# Editing a minibinder against a bacterial RES domain-containing protein

The starting design was a 92-residue minibinder that laid its first and third helices against a bacterial RES domain-containing protein. All structures and effects described here were predicted by models, and none has been checked by experiment.

Target: MKLWRVARAAHATSGPAAFTGIGGMSVDGRWHTRGRPIVYRARTESLAKLEALVHLKPAIAPRLVLVEATIPDRLVATLHGAPPAGWNDVPDSGAARSVGDTWLQSGSSLGLEVPSVHSSTETNVLINPAHPEFAQLVIGDPVPFAFDRRLIDPGLR

Starting binder: SDPEEIAEIYAKKMFRVFRRLLRLLREANRNPGNKKEVRRRLRRIRRVLRRIRNEYIKRAGKDADEEVVEDFDALLDYIDILIAKYSDDDDQ

This is the structural model for those sequences.
Amino acid sequence: MKLWRVARAAHATSGPAAFTGIGGMSVDGRWHTRGRPIVYRARTESLAKLEALVHLKPAIAPRLVLVEATIPDRLVATLHGAPPAGWNDVPDSGAARSVGDTWLQSGSSLGLEVPSVHSSTETNVLINPAHPEFAQLVIGDPVPFAFDRRLIDPGLR
Amino acid sequence: SDPEEIAEIYAKKMFRVFRRLLRLLREANRNPGNKKEVRRRLRRIRRVLRRIRNEYIKRAGKDADEEVVEDFDALLDYIDILIAKYSDDDDQ
């Protein structure tokens, strides 16, 4: 399956630079507690762009890149049963953090497919960058892109 | 001189050390029988990371980027957890 991420060009000078999981070390995520490396990716390019747009600060117009990767389907696990109640809270309540924490600690799979709050039909994939099968990822070169200005500048509407 | 340029230089150094850490963990997860060697390599990585962090703080002074310092500290905390993991002989 293909995976997608929008990143700042300064943080993704190469494909492998985008997959360290350093962002998960200092900040809690929807699916993890801070303190362990973890990578979040979207299953579609559009979802990856939407995820990036949610966190983009209008006053800062950084250079962005799109990074594609390929992961063997067999290395991506799915959730057992329904996600925890509150997993889709906006803003994030932390109700689903134990899911990723337990999965990282187990080391059971390279990837874990999880639902997205931004799409009812498309999913995200968590990646454990310390997993022994990490070399099975095929990571593409970063490709520059820019959002349509109407998406990032309210004054242009 | 330029605080943003200094922050970028040291973030790149931290990133290189973090990739080295991840490679060590992948090797250790693939080949779990050598805890003492893993612990020694973790301590070496920790020493290098502490030196880079301390140099950054000294050079940046009051202009130190809080996110960069937080990333250094999070990595050091993670390495300490790993050193404890590979120092524990709870297998008995």
């Amino acid at each position: 399956m293909k995976l997608w991420r929008v990143a700042r060009a300064a943080h993704a000078t190469s494909g492998p630079a985008a997959f360290t999981g350093i962002g998960g070390m200092s900040v809690d995520g929807r699916w993890h507690t801070r303190g362990r490396p973890i990578v979040y990716r979207a299953r579609t390019e559009s979802l990856a762009k939407l995820e990036a747009l949610v966190h983009l600060k209008p006053a800062i117009a950084p250079r962005l890149v799109l990074v594609e990767a390929t992961i063997p389907d067999r290395l991506v696990a799915t959730l057992h049963g329904a996600p925890p109640a509150g997993w889709n809270d906006v803003p994030d309540s932390g109700a689903a953090r134990s899911v990723g924490d337990t999965w990282l600690q187990s080391g059971s799979s390279l990837g874990l497919e999880v639902p997205s709050v931004h799409s009812s039909t498309e999913t995200n994939v968590l990646i454990n960058p310390a997993h022994p099968e990490f070399a099975q990822l095929v990571i593409g070169d970063p490709v520059p892109f820019a959002f349509d200005r109407r998406l990032i500048d309210p004054g242009l509407r | 001189s330029d605080p943003e340029e200094i922050a970028e230089i040291y973030a790149k150094k931290m990133f290189r050390v973090f990739r080295r850490l991840l490679r060590l963990l992948r090797e250790a997860n693939r080949n779990p029988g050598n805890k003492k060697e893993v612990r020694r390599r973790l301590r070496r990585i920790r020493r290098v990371l502490r030196r880079i962090r301390n140099e950054y703080i000294k050079r940046a002074g009051k202009d130190a980027d809080e996110e960069v310092v937080e990333d250094f500290d999070a990595l050091l905390d993670y390495i300490d957890i790993l050193i404890a993991k590979y120092s524990d002989d709870d297998d008995q």

On binder helix 1, Phe18 and Leu22 covered a largely nonpolar patch around target Thr20, Ile22 and Pro37. Binder Arg26, Asn29 and Arg30 hydrogen-bonded to the backbone of the target's Pro129–Pro132 loop. From helix 3, binder Tyr78 lay across target Met25, Arg36 and Pro37.

Each mutant was made from the current lead, initially this design, and compared with it. Below, residues belong to the binder unless assigned to the target.

## p.Leu22Ala/p.Tyr78Asn

Leu22 had touched target Thr20, Pro37 and Pro129, and Tyr78 target Met25, Arg36 and Pro37. Shrinking both was predicted to diminish binding severely. No reliable binding orientation emerged, probably because too much nonpolar surface had been removed.

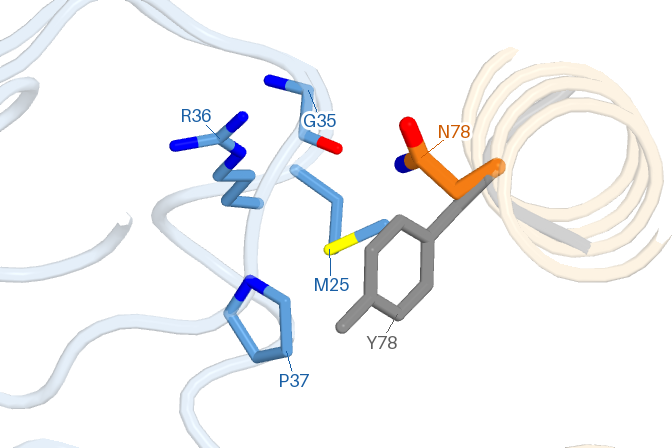
p.Tyr78Asn, overlaid on the earlier pose, with the old side chain gray, the new one orange, and target Met25, Gly35, Arg36 and Pro37 blue. Dashes in these pictures mark polar contacts in a single prediction; the discussion ignores those that don't recur across predictions.

## p.Glu8Leu/p.Leu75Ile

Glu8 had no stable partner, and Leu75 only grazed target Met25. This mutant was a better predicted binder and became the current lead. Leu8 made no lasting contact either, but Ile75 settled against target Ile22 and Met25. Its different branching may have suited the patch, although neither edit was tested alone.

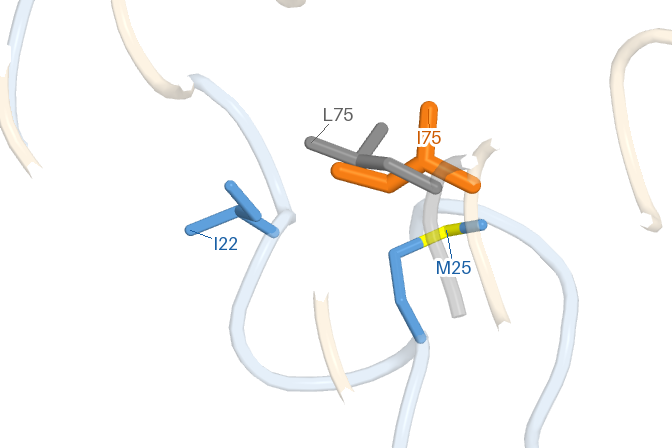
p.Leu75Ile beside target Ile22 and Met25.

## p.Arg26Gln/p.Asn29Lys

Arg26 and Asn29 had hydrogen-bonded to the target backbone at Pro129 and Ala130, respectively. Replacing them was predicted to be damaging. Gln26 preserved arginine's contacts, whereas Lys29 still touched target Pro132 but lost the hydrogen bond, making lysine the likelier culprit.

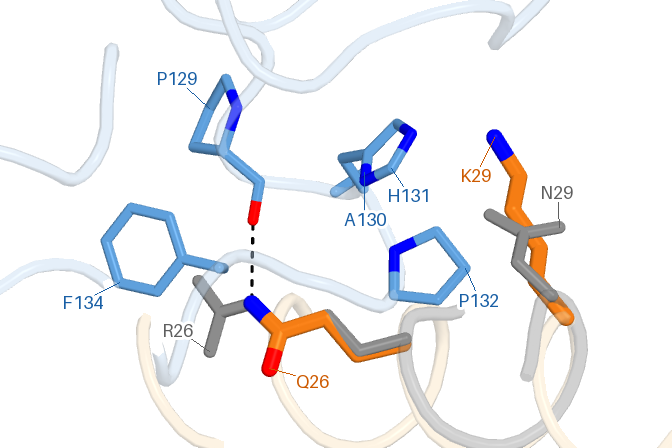
p.Arg26Gln/p.Asn29Lys beside target Pro129, Ala130, Pro132 and Phe134.

## p.Leu22Met/p.Tyr78Trp

Leu22 and Tyr78, which both rested on target Pro37, received longer or bulkier side chains. The result was a poorer predicted binder. Met22 traded target Thr20 for target Ala130, and Trp78 lost target Arg36. Shape therefore seemed to matter as well as hydrophobicity.

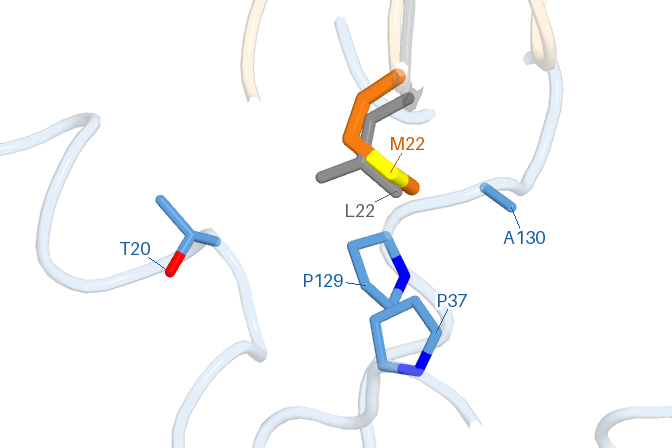
p.Leu22Met among target Thr20, Pro37, Pro129 and Ala130.

## p.Arg26Gly/p.Asp89Gly

Arg26 had engaged target Pro129, Ala130 and Phe134, while Asp89 sat in a loop without a steady partner. Two glycines were predicted to diminish binding greatly. Gly26 only brushed target Ala130, the binder shifted, and Asn29 lost its backbone bond. The side chain at position 26 had probably helped anchor helix 1.

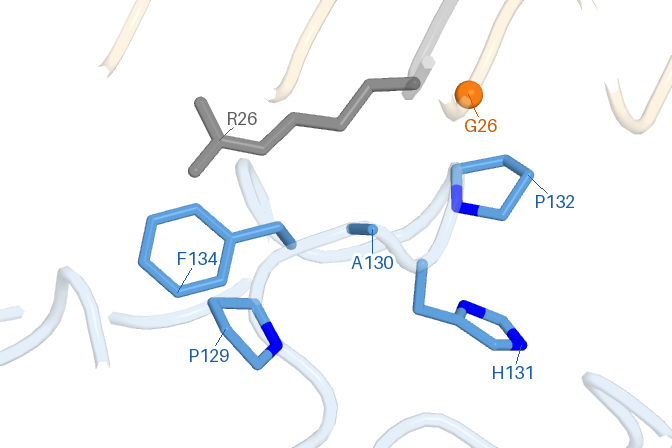
p.Arg26Gly near target Pro129, Ala130 and Phe134.

## p.Leu25Ile/p.Tyr78Gln

Leu25 had leaned on target Ala130, and Tyr78 had spanned target Met25, Arg36 and Pro37. This pair of edits was predicted to be highly damaging. Ile25 lost steady contact, and Gln78 retained only target Met25. A flexible amide was probably a poor substitute for a ring against proline, though either edit could have contributed.

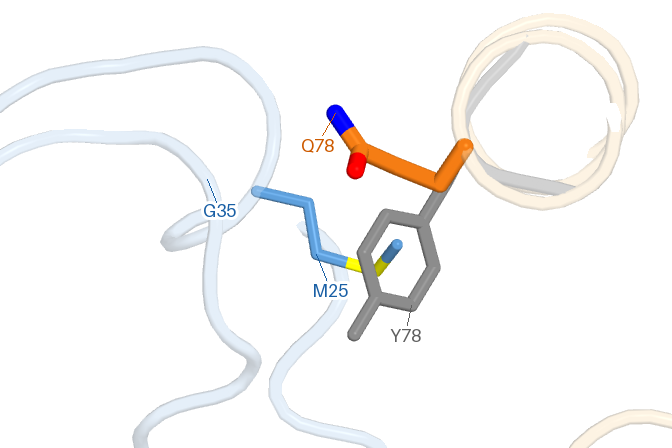
p.Tyr78Gln near target Met25 and Gly35, with the old binder overlaid on the new pose.

## p.Leu22Asn/p.Arg30Thr

Leu22 had nestled among target Thr20, Pro37 and Pro129, and Arg30 had bonded to the backbone of target Pro132. A far poorer predicted binder resulted. Asn22 hydrogen-bonded to the backbone of target Thr20 but left both prolines, while Thr30 scarcely reached the target. The new bond apparently could not repay these losses.

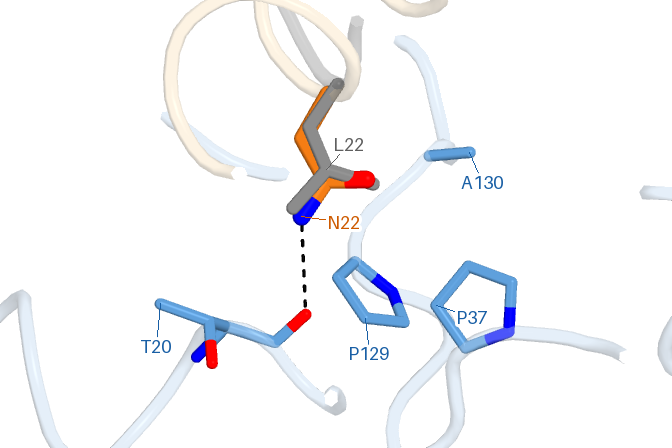
p.Leu22Asn among target Thr20, Pro37, Pro129 and Ala130.

## p.Phe18Tyr/p.Arg26Val

Phe18 had covered target Thr20, Ile22, Met25 and Pro37, while Arg26 held the backbone of target Pro129. The edits were predicted to diminish binding sharply. Tyr18 bonded to the backbone of target Thr20 but left target Pro37, and the binder shifted. Val26, unable to hydrogen-bond through its side chain, may have released the target loop as glycine had.

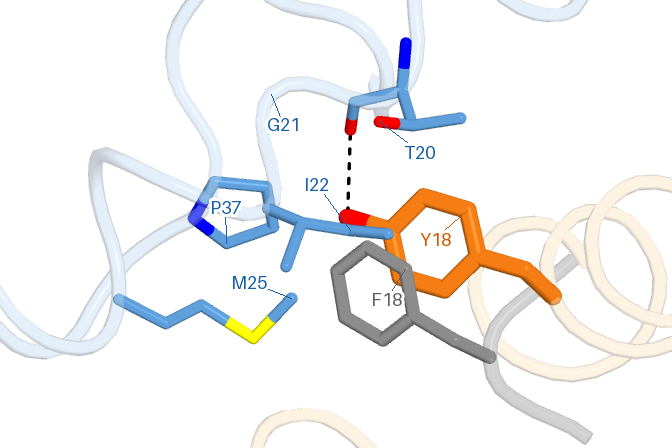
p.Phe18Tyr beside target Thr20, Ile22, Met25 and Pro37.

## p.Phe15Trp/p.Asn29Ser

Phe15 had touched target Ile22, and Asn29 had bonded to the backbone of target Ala130. These edits were predicted to be tolerated, with essentially no change, and were not carried forward. Trp15 added contact with target His11, while Ser29 kept target Pro132 but lost the bond. Either that bond was dispensable or the larger ring compensated.

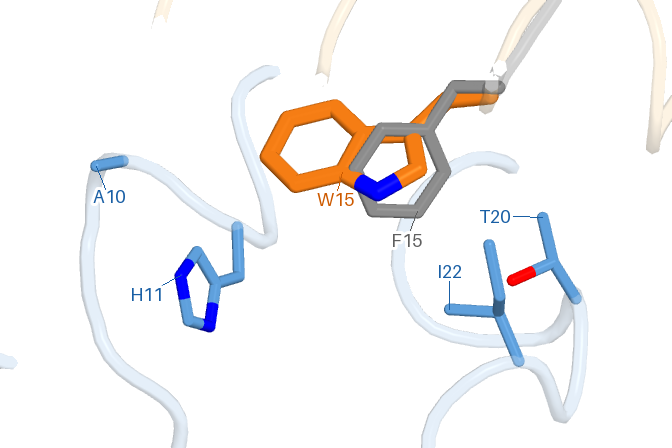
p.Phe15Trp near target Ala10, His11, Thr20 and Ile22.

## p.Ala11Arg/p.Arg26Gln

Ala11 had made no stable contact, whereas Arg26 engaged target Pro129, Ala130 and Phe134. The combination was predicted to boost binding and became the current lead. Gln26 again preserved the loop contacts. Arg11 lay against target Ala10 and hydrogen-bonded to target His11, despite the nearby like charge of target Arg8, which now formed a salt bridge with binder Glu67. This wider interface plausibly explained the gain.

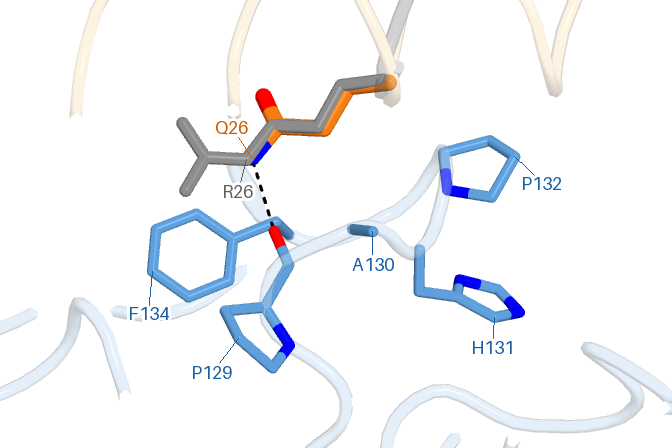
p.Arg26Gln near target Pro129, Ala130 and Phe134.

## p.Lys12Tyr/p.Phe18Tyr

Lys12 had rested on target Thr13, and Phe18 on target Thr20, Ile22 and Pro37. The double tyrosine mutant was a much poorer predicted binder. Tyr12 lost its contact, while Tyr18 kept the ring's partners and bonded to the backbone of target Thr20. A hydroxyl on so large a ring may have fitted awkwardly, but the contacts did not explain a drop this big.

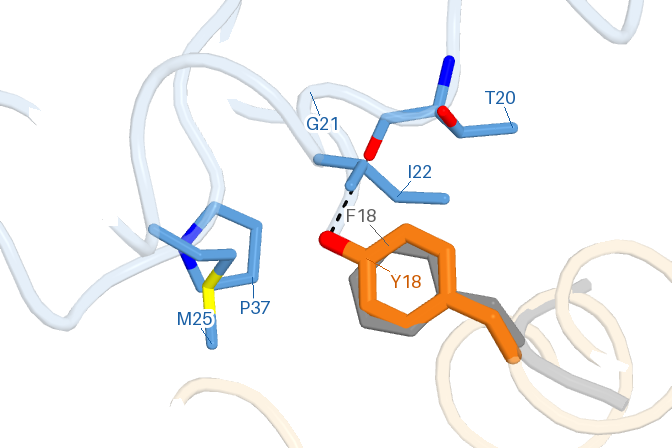
p.Phe18Tyr with target Thr20, Ile22, Met25 and Pro37.

## p.Leu8Tyr/p.Ile75Arg

In the current lead, Leu8 touched target Ala10, and Ile75 touched target Ile22 and Met25. Replacing both was predicted to be severely damaging. Tyr8 merely skimmed the target, while Arg75 kept isoleucine's partners and bonded to the backbone of target Ile22. Placing a charge against this nonpolar patch was probably costly.

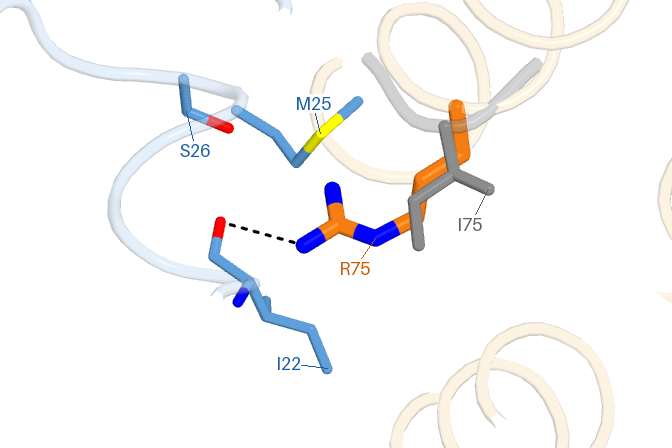
p.Ile75Arg beside target Ile22, Met25 and Ser26.

## p.Gln26Leu/p.Glu70Leu

Gln26 had bonded to the backbone of target Pro129, while Glu70 hardly reached target Ser26. Leucines here were predicted to diminish binding greatly. Leu70 rested on target Ser26, but Leu26 gave up the bond and its old partners for target Pro132. This again suggested that position 26 needed a hydrogen-bond donor.

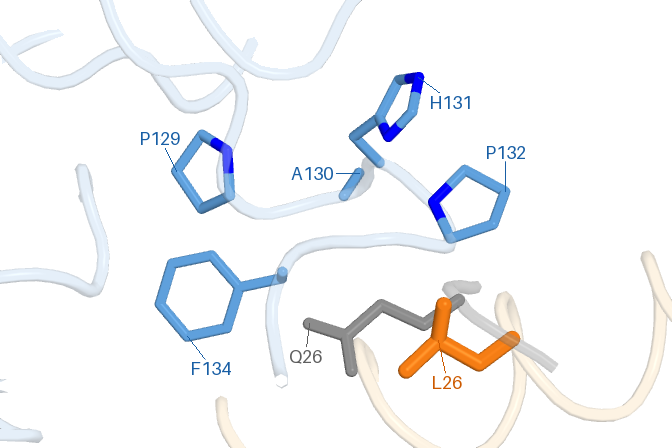
p.Gln26Leu near target Pro129, Ala130, Pro132 and Phe134.

## p.Arg11Gln/p.Ala74Val

Arg11 had engaged target Ala10 and His11, and Ala74 had sat against target Met25 and Ser26. This mutant was a poorer predicted binder. Gln11 found no steady partner, Val74 lost target Ser26, and Leu8, Lys12 and Met14 also lost contacts. Glutamine may have been too short, or valine too bulky.

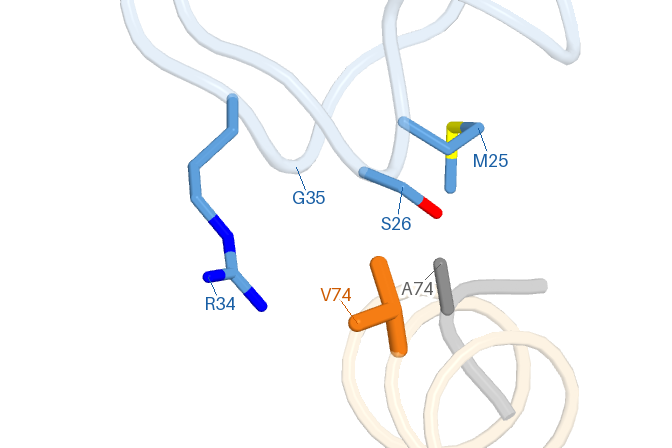
p.Ala74Val beside target Met25, Ser26, Arg34 and Gly35.

## p.Leu25Ala/p.Arg30Val

Leu25 had touched target Ala130, and Arg30 had bonded to the backbone of target Pro132. Shortening both was predicted to be damaging. Ala25 made only glancing contact, and Val30 met the proline without a hydrogen bond, presumably loosening the hold on the target loop.

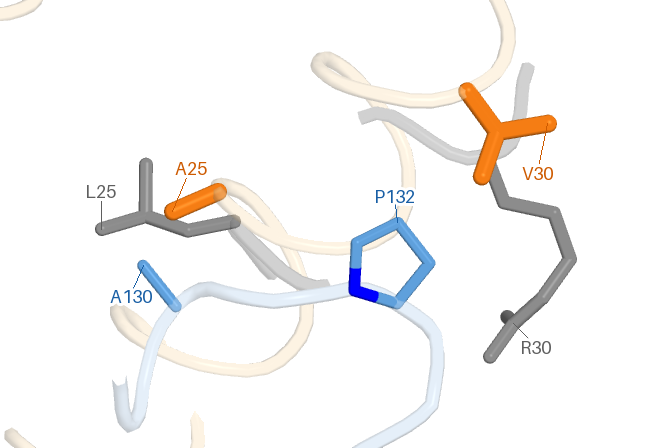
p.Leu25Ala/p.Arg30Val beside target Ala130 and Pro132.

## p.Leu25Gly/p.Glu67Gln

Leu25 had rested on target Ala130, while Glu67 paired with target Arg8. The edits gave a far poorer predicted binder. Gly25 scarcely met the target, Gln67 exchanged the salt bridge for a hydrogen bond to target Ser26, and Arg11 lost its bond to target His11. Lost charge pairing and glycine's tendency to destabilize helices could both have contributed.

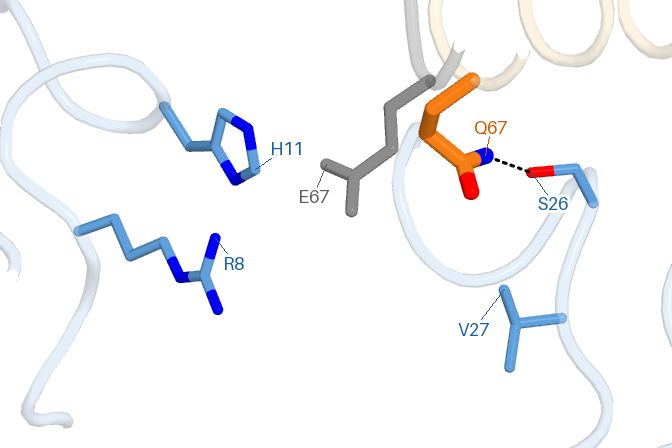
p.Glu67Gln near target Arg8, His11, Ser26 and Val27.

## p.Phe18Ser/p.Lys85Glu

Phe18 had covered target Thr20, Ile22 and Pro37, while Lys85 had no stable partner. These edits were predicted to be advantageous and were carried forward. Ser18 touched only target Thr20, but Glu85 formed a salt bridge with target Arg36, and Arg11 no longer sat close to target Arg8. Better charge pairing may have outweighed the lost ring contacts, though serine's own effect remained unknown.

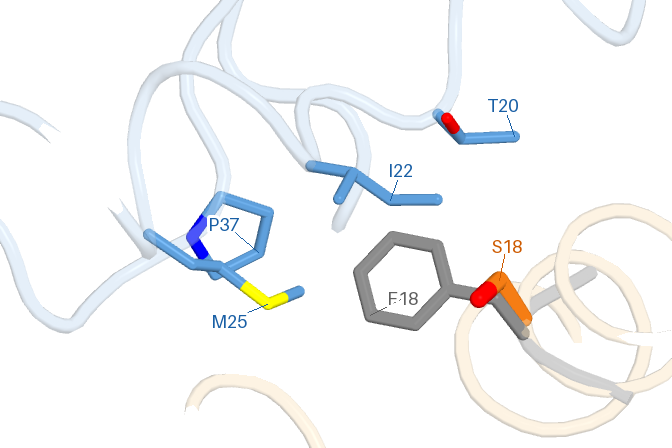
p.Phe18Ser beside target Thr20, Ile22, Met25 and Pro37.

## The final design and the target's preferences

That last mutant was the best overall and a far better predicted binder than the start. It carried p.Glu8Leu/p.Ala11Arg/p.Phe18Ser/p.Arg26Gln/p.Leu75Ile/p.Lys85Glu.

Final binder: SDPEEIALIYRKKMFRVSRRLLRLLQEANRNPGNKKEVRRRLRRIRRVLRRIRNEYIKRAGKDADEEVVEDFDAILDYIDILIAEYSDDDDQ

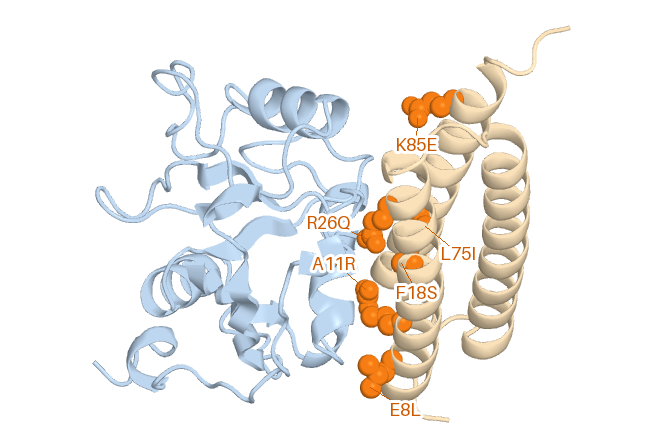
The final complex, with the target pale blue, the binder pale orange, and side chains that differ from the start as orange spheres.

Because edits came in pairs, preferences at single positions remained inferences. At the centre, the predictions favored closely fitted nonpolar surfaces: Leu22 against target Pro37 and Pro129, Leu25 against target Ala130, Ile75 against target Ile22 and Met25, a small Ala74, and the Tyr78 ring across target Met25, Arg36 and Pro37. Along the backbone of the target's Pro129–Pro132 loop, they favored long hydrogen-bond donors, namely glutamine or arginine at position 26 and arginine at 30. At the edges, they favored Arg11 reaching target His11, and glutamates at 67 and 85 facing target Arg8 and Arg36.

Position 18 accommodated phenylalanine or serine, whereas both mutants with tyrosine there fared badly. The predictions also argued against small or polar replacements at 22 and 78, shortening at 25, glycine or nonpolar residues at 26, and a positive charge at 75, even where the newcomer gained a hydrogen bond.